The target is a polyketide cyclase, or possibly one domain of it, with the sequence: MPVLPARHISISITRPIEEVYGFLAEPMNFPKWAEGLGGEFSHVEGMTYRAMTPMGPMRVMFSEPNPYGILDHAVVPDSGATMHNPMRALVNGSGSEVVFTLFRRPGMTDDDFARDAEWVATDLARLKTLLEG

The starting design is a helical minibinder of 79 residues: ERLFSRKEIIELLEKYAEENPEDPKKVSLAEYFIKYFRKKSPEEKYTFEELEKIIYRLNRYSKNSEYADELIRFLKEQE

Modelled complex:
Amino acid sequence: MPVLPARHISISITRPIEEVYGFLAEPMNFPKWAEGLGGEFSHVEGMTYRAMTPMGPMRVMFSEPNPYGILDHAVVPDSGATMHNPMRALVNGSGSEVVFTLFRRPGMTDDDFARDAEWVATDLARLKTLLEG
Amino acid sequence: ERLFSRKEIIELLEKYAEENPEDPKKVSLAEYFIKYFRKKSPEEKYTFEELEKIIYRLNRYSKNSEYADELIRFLKEQE
């Protein structure tokens, strides 16, 4: 596996880290801002959740609550490779910074990767609006 | 530039499912987006490019799937 192209997409949120991380550390809150994970989201066990996609169900496995702001989650389709979404919430002065890391998976074109990044940026903008409003 | 109404989109997706009854994945894909668009305002309208973006966005974890590409091709023929 070669080193893949990466993008780190971030947004500043004018709310304290305890509020931002507390919201994001609850997996049932993800469908409120992350549209791609929004279909029929439900708890399975532990930190494992089920979502419905156009191509069928998938599992989403979230990080346990932690003091480091880690919000990494893995998407596990019924068939196919696990896809990892590194994500973190950080203190930024009196507010917070949320960072989502994308890798250009094998087979993706540069245009596909750019659209994926735009999609993530749109979701993060929804998160900001939701938490600041 | 052509605008698709919510009603037109749902009707096209129903047609797509009806024309492909032998492929459960095509039917499931169409049914997913029928549910998606039913949640939108009846007065919303979309360009083809907006539909394309929605379909790829909601297939993020399978967006290189031939199924999404074929549905988009079907919709483009209606443009």

The site combines the target's loops at Glu35–Glu40, Thr53–Gly56 and Arg105–Met108, strand residues including Val75 and Asn85, and a helix bearing Arg115, Asp116 and Trp119. The binder meets it mainly through its second and third helices and the loop that follows. All structures and binding effects here come from computation, not experiment. Each mutant is made from the best design so far, the incumbent. Residues are the binder's unless assigned to the target.

## Leu29Met, Lys35Glu, Leu58Ile and Lys63Tyr

Set against the starting design, this mutant is indistinguishable in predicted binding and is not kept. Met29 adds a backbone hydrogen bond to the target's Pro54, Ile58 shifts from the target's Glu35 to that proline, and Tyr63 reaches the target's Arg105 and Pro106. However, Glu35 forfeits the lysine's salt bridge to the target's Glu40, and Tyr61 loses its hydrogen bond to the target's Asn85. Gains and losses plausibly cancel.

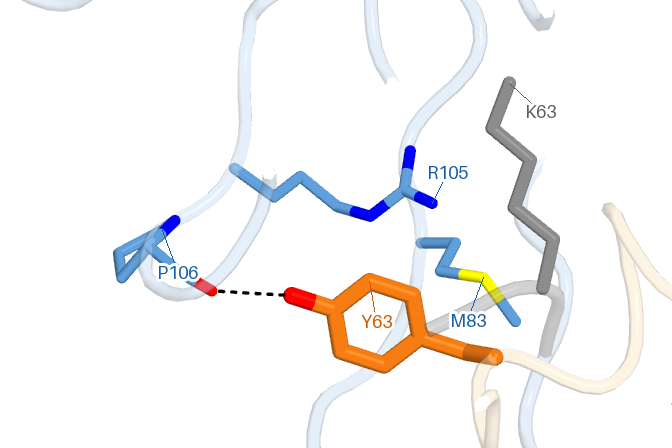
Lys63Tyr near the target's Met83, Arg105 and Pro106, with the old binder overlaid on the new pose, the old side chain gray, the new one orange and target residues blue. Here and below, any dashes link polar atoms that lie close in one sampled model; a bond that most other predictions lack is treated as absent in the text.

## Phe33Tyr and Asn59Arg

Against the incumbent, these mutations are predicted to leave a far poorer binder. Both original residues touch the target's Pro54, and the mutant cannot be placed reliably. An added hydroxyl or a long, charged side chain may crowd this spot.

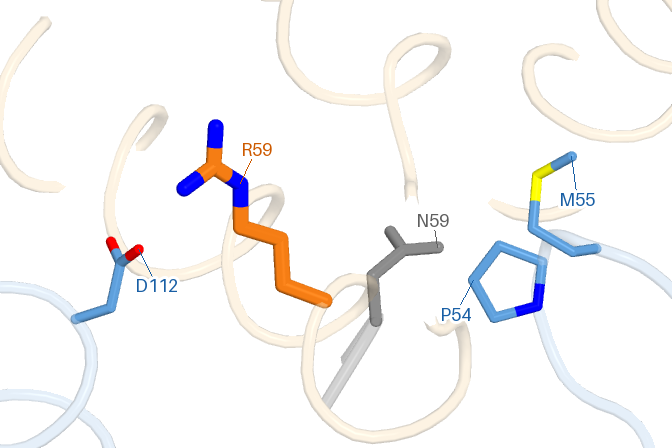
Asn59Arg, overlaid on the earlier design's pose, with the target's Pro54, Met55 and Asp112.

## Ser28Gln and Tyr56Arg

The computed comparison favors this mutant, which becomes the incumbent. In helix 2, Ser28 only grazes the target's Pro54, whereas the longer glutamine hydrogen-bonds to its backbone. In helix 3, Arg56 replaces an unengaged tyrosine and lies against the target's Trp119 and Arg115. Arginine stacks well on aromatic rings, which may offset the nearby like charge, but either mutation could supply the gain.

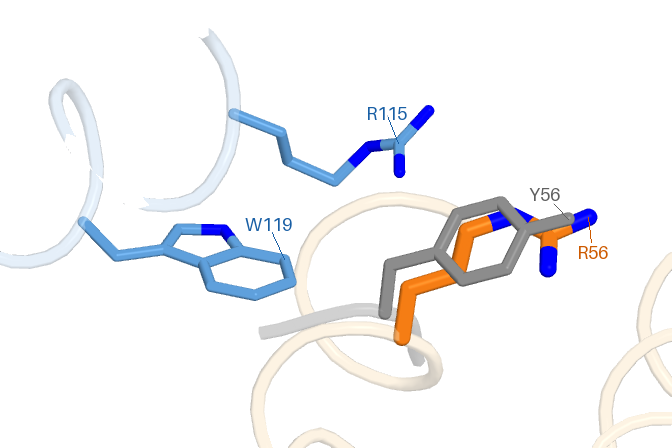
Tyr56Arg with the target's Arg115 and Trp119.

## Asn59Thr and Tyr67Phe

As a variant of the incumbent, this is a weaker predicted binder. Thr59 still touches the target's Pro54 and Phe67 the target's Met55, although Lys25 loses contact with that methionine. So small a change in contacts does not readily explain the decline.

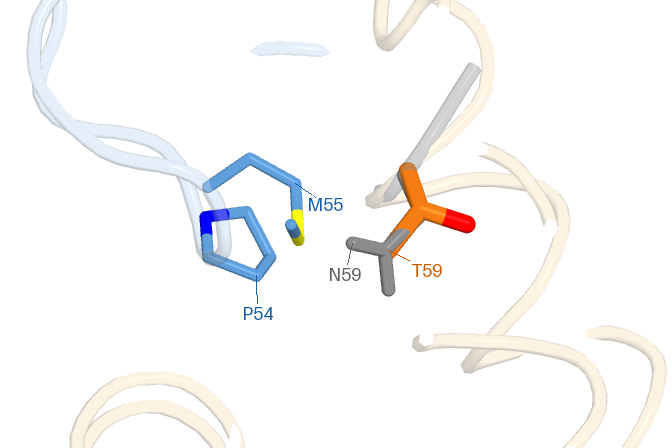
Asn59Thr with the target's Pro54 and Met55.

## Tyr32Phe and Lys40Phe

When this mutant is set against the incumbent, its modelled binding is inferior. Phe32 stays against the target's Thr53 and Pro54 but, lacking a hydroxyl, gives up hydrogen bonds to the backbone of the target's Gly39 and Met52. The target's Glu35 loses both its salt bridge with Lys40 and its hydrogen bond with Tyr36. New backbone bonds from Gln28 and Lys39 apparently do not compensate.

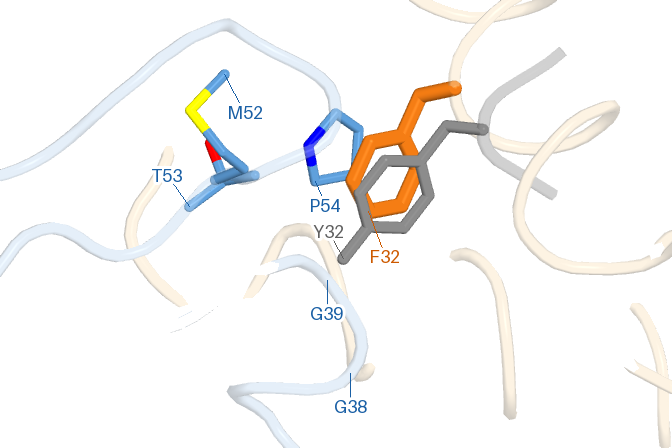
Tyr32Phe with the target's Gly39, Met52, Thr53 and Pro54.

## Arg57Ile and Tyr61Ile

These mutations are predicted to leave a much poorer binder, for which no dependable pose emerges. In the incumbent, Arg57 pairs with the target's Glu35 and leans on its Trp119. Tyr61 lies against the target's Met58, Val75 and Met83 and hydrogen-bonds to its Asn85. Isoleucine has neither tyrosine's reach nor its hydroxyl, a plausible cause, though this mutant cannot separate the two changes.

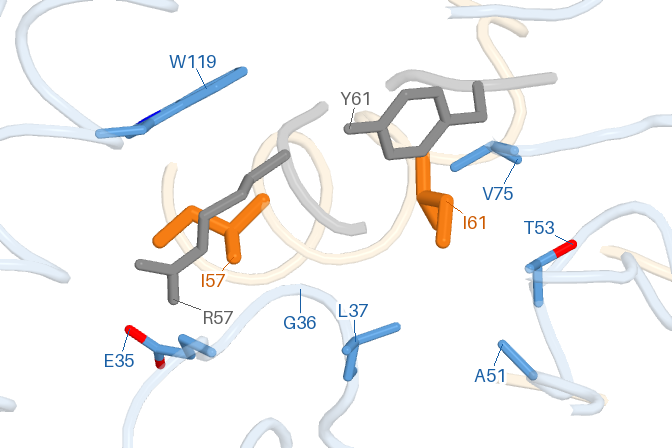
Tyr61Ile and Arg57Ile with the target's Glu35, Val75 and Trp119.

## Tyr32Asn and Asn64Leu

The computed comparison goes heavily against this mutant, whose placement is uncertain. Asn64 only brushes the target's Met55, whereas Tyr32 covers the target's Thr53 and Pro54. Losing the ring therefore seems the likelier cause.

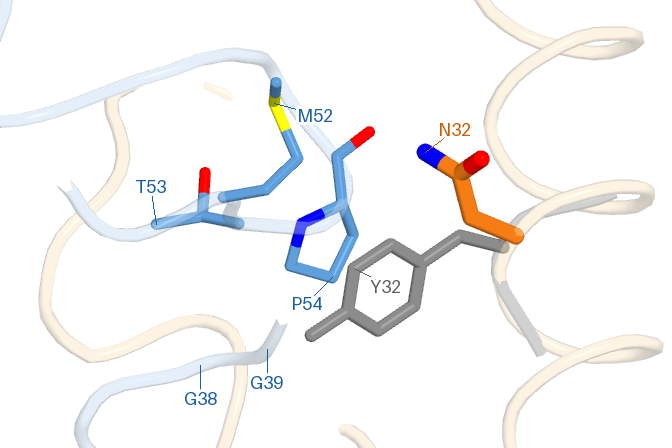
Tyr32Asn, overlaid on the earlier design's pose, with the target's Gly39, Met52, Thr53 and Pro54.

## Arg57Ile and Ser62Leu

This variant is expected to be a far weaker binder, again without a credible pose. It removes the arginine that pairs with the target's Glu35 and enlarges a loop serine resting on the target's Met55. The pair alone does not show which matters.

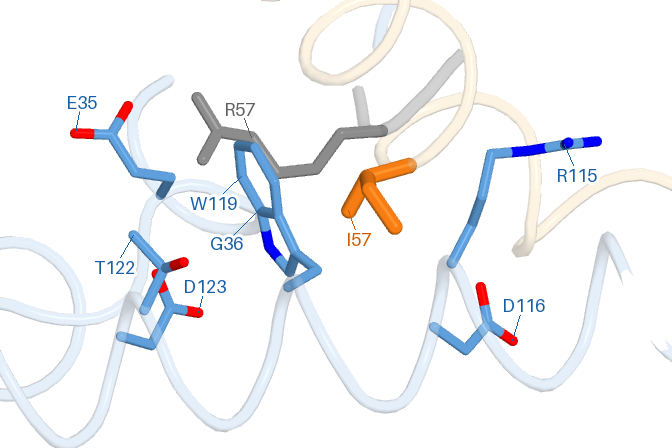
Arg57Ile with the target's Glu35, Trp119 and Asp123.

## Ser62Leu

Set against the incumbent, the single mutant is far inferior in predicted binding and has no reliable placement. Ser62Leu thus suffices to account for the preceding result. Although leucine is chemically a good partner for the target's Met55, there is probably too little room, or the loop may need serine to hold its shape.

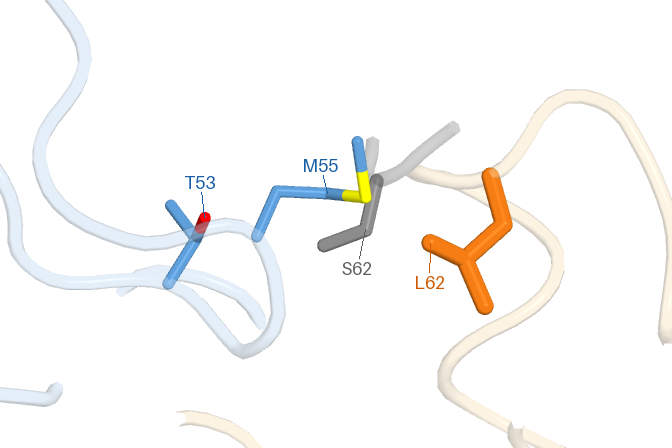
Ser62Leu with the target's Thr53 and Met55.

## Gln28Met, Lys40Arg, Ser62Lys and Lys63Glu

Together these are predicted to leave a far poorer binder, with no well-defined complex. Met28 cannot reproduce glutamine's hydrogen bond to the target's Pro54, Arg40 keeps a positive charge, and Glu63 reverses one near the target's Gly80. Lys62 again puts bulk in place of serine, making it a likely but unproven cause.

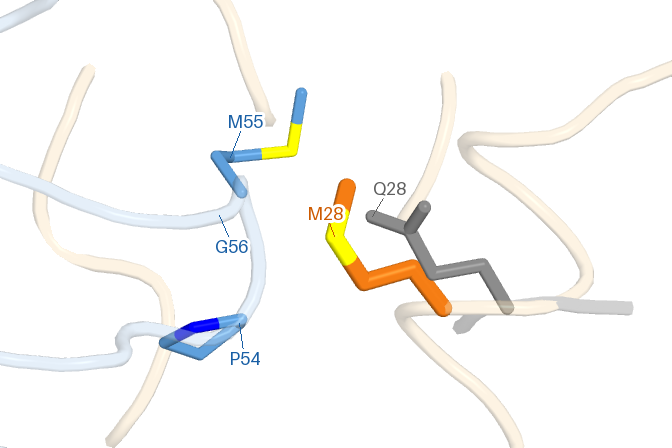
Gln28Met with the target's Pro54, Met55 and Gly56.

## Leu58His

The computed comparison favors this single mutant, and it becomes the incumbent. His58 retains leucine's contact with the target's Pro54, extends to its Gly36 and hydrogen-bonds to its Glu35. A flat, polar ring plausibly suits this border between a proline and an acidic loop better than leucine or isoleucine does. Elsewhere, Gln28 adds a bond to the backbone of the target's Met55, Tyr32 loses its bond to the target's Met52, and Arg56 leaves the target's Arg115.

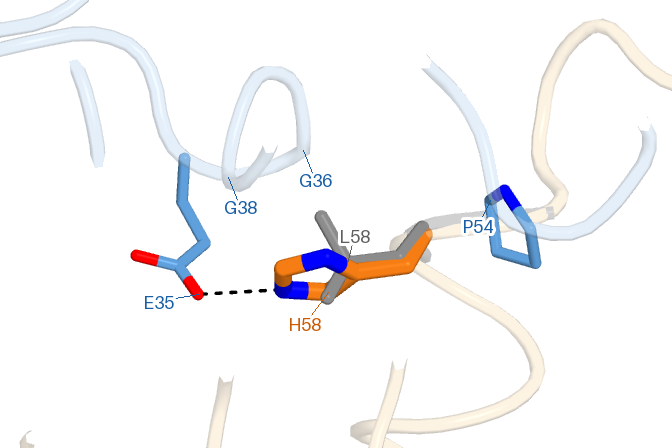
Leu58His with the target's Glu35, Gly36, Gly38 and Pro54.

## Lys53Arg and Arg57Ile

This variant is a stronger predicted binder and replaces the incumbent. Ile57 keeps contact with the target's Glu35 and Trp119 while giving up the arginine's salt bridge, by now with the target's Asp123. Arg53 comes near the target's Arg126, a like charge, so the contacts offer no obvious reason for the gain. Isoleucine is evidently acceptable here, which points to Tyr61Ile in the earlier pairing, although the background has since changed.

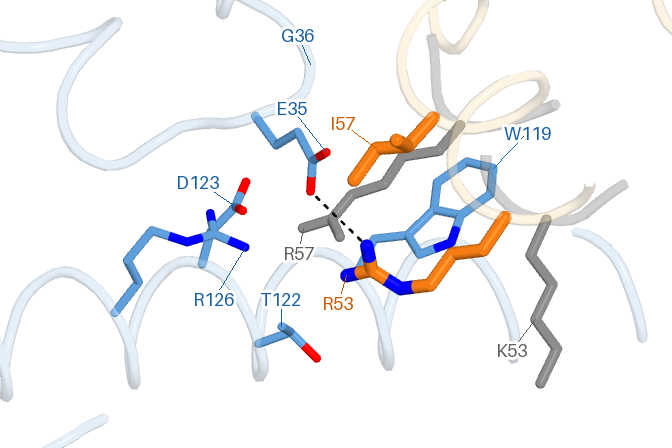
Arg57Ile and Lys53Arg with the target's Glu35, Trp119, Asp123 and Arg126.

## Ile55Val

Set against the incumbent, this mutant is indistinguishable in modelled binding and is not retained. Neither side chain at this helix 3 position holds a contact with the target. Polar contacts gained elsewhere, including a salt bridge from Lys39 to the target's Glu40, bring no evident benefit.

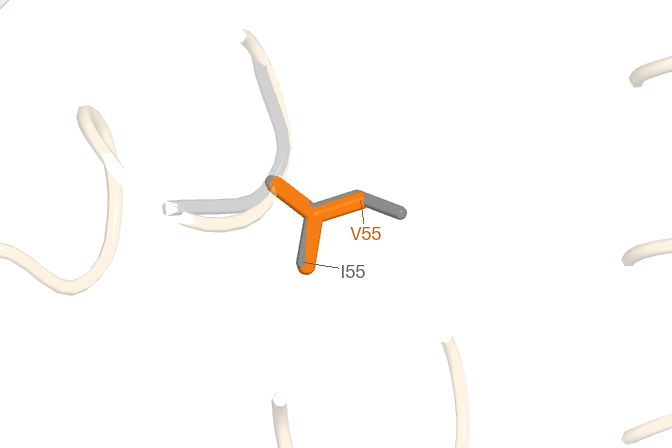
Ile55Val, with no target residue near enough to be drawn.

## Tyr36Ser and Lys63Ser

These mutations are predicted to leave binding essentially unchanged, and the incumbent stands. By now Tyr36 only skims the target's Glu35, and Lys63 the target's Ser79 and Gly80. The serines lose even these contacts, which presumably contribute little.

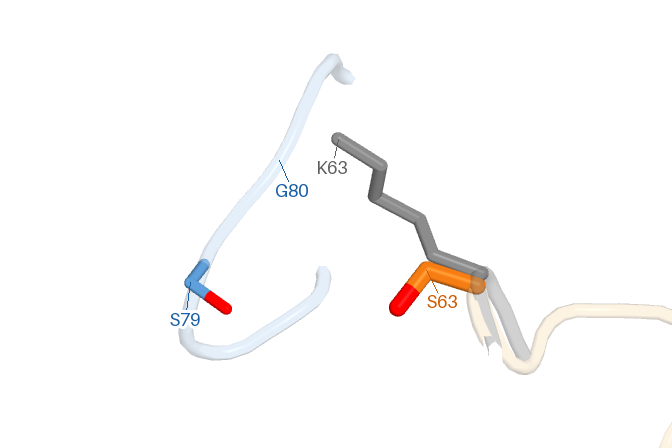
Lys63Ser with the target's Ser79 and Gly80.

## Leu29Gly, Glu44Asp, Glu49Ala and Lys63Tyr

The computed comparison favors this mutant, which becomes the incumbent. Tyr63 lies against the target's Arg105 and Met108 and hydrogen-bonds to the backbone of its Pro106, extending the interface. Gly29 surrenders most of leucine's contact with the target's Pro54 and Met55, but Lys25 settles against the methionine. Positions 44 and 49 stay clear of the target. Tyr63 is the most visible gain, yet it is not isolated, and it brought no net advantage in its earlier combination.

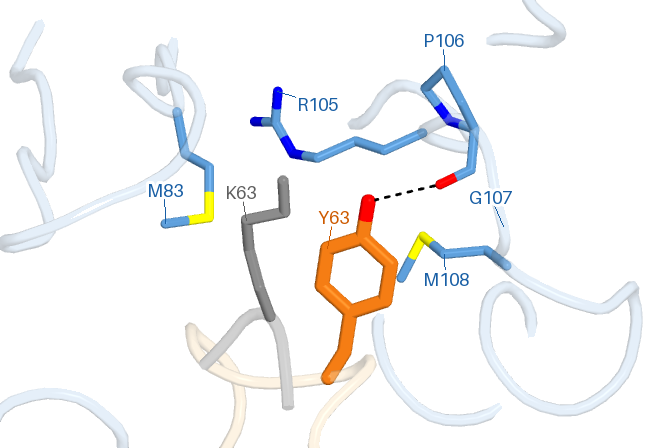
Lys63Tyr, with the old binder overlaid on the new pose, beside the target's Arg105, Pro106 and Met108.

## Phe33Gly and Tyr36Phe

This variant is expected to be a far weaker binder. Gly33 scarcely reaches the target's Pro54, and the pose shifts, bringing Phe36 onto the target's Gly39, Thr53 and Pro54. Tyr32 slides toward the target's Gly56 and Pro57, and Gln28 loses its bond to the target's Pro54. Since position 36 tolerated serine, removal of the Phe33 ring is the likelier cause.

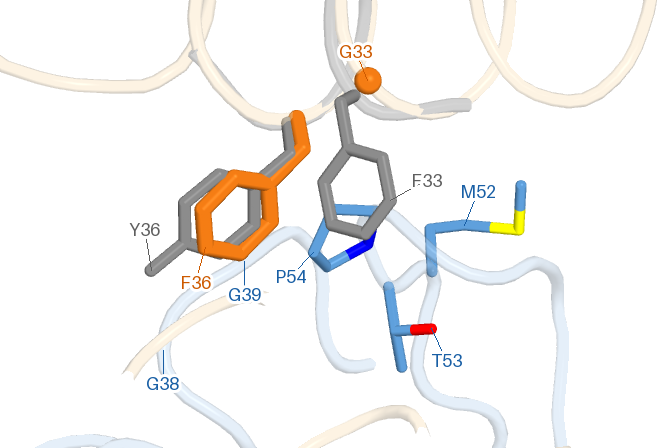
Tyr36Phe and Phe33Gly, with the old binder overlaid on the new pose, beside the target's Gly39, Thr53 and Pro54.

## Tyr32Asn, Asn59Leu, Tyr63Glu and Tyr67His

Set against the incumbent, this mutant is far inferior in predicted binding, and no trustworthy pose is found. Positions 32, 59 and 67 all border the target's Pro54 or Met55, while Glu63 removes the ring lying against the target's Arg105. Blame cannot be apportioned, though both mutants carrying Tyr32Asn fare very poorly.

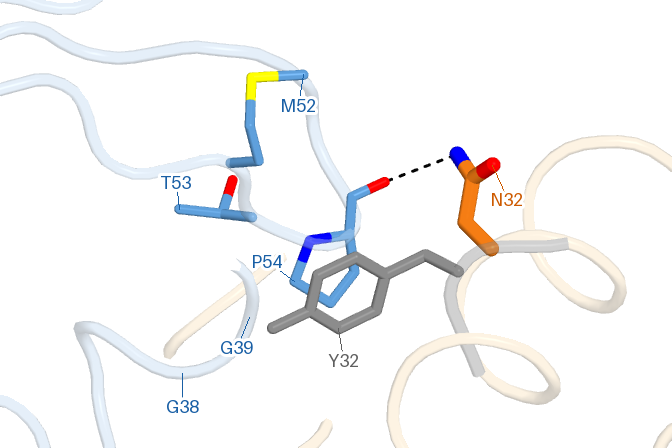
Tyr32Asn with the target's Gly39, Met52, Thr53 and Pro54.

## What the target asks of a binder

The best design carries Ser28Gln, Leu29Gly, Glu44Asp, Glu49Ala, Lys53Arg, Tyr56Arg, Arg57Ile, Leu58His and Lys63Tyr. It is predicted to bind far better than the starting design, through a confidently modelled interface.

Its sequence is: ERLFSRKEIIELLEKYAEENPEDPKKVQGAEYFIKYFRKKSPEDKYTFAELERIIRIHNRYSYNSEYADELIRFLKEQE

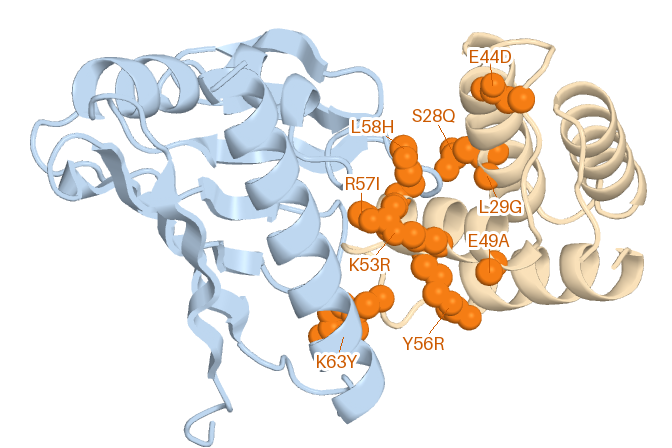
The final complex, with the target pale blue, the binder pale orange and side chains that differ from the start as orange spheres.

The predictions favor a binder that encloses the target's Pro54 and Met55. Around the proline they favor aromatic rings at 32 and 33, asparagine at 59 and histidine at 58, although the histidine's hydrogen bond to the target's Glu35 does not persist in the final model. Gln28 and Lys25 bond to the loop's exposed backbone, while Tyr67 and a small residue at 62 meet the methionine.

Beyond this loop, the models favor Tyr61 against the target's strands and Tyr63 at its Arg105–Met108 loop. Arg56, Ile57 and Arg60 cover the target's Trp119, with salt bridges from Arg60 to the target's Asp116 and from Lys35 to its Glu40. Position 57 needs no charge, and position 29 accepts even glycine.

The clearest thing to avoid is bulk at 62. The predictions also disfavor removing the rings at 32, 33 and 61 or replacing Asn59, although that evidence comes from combined mutations.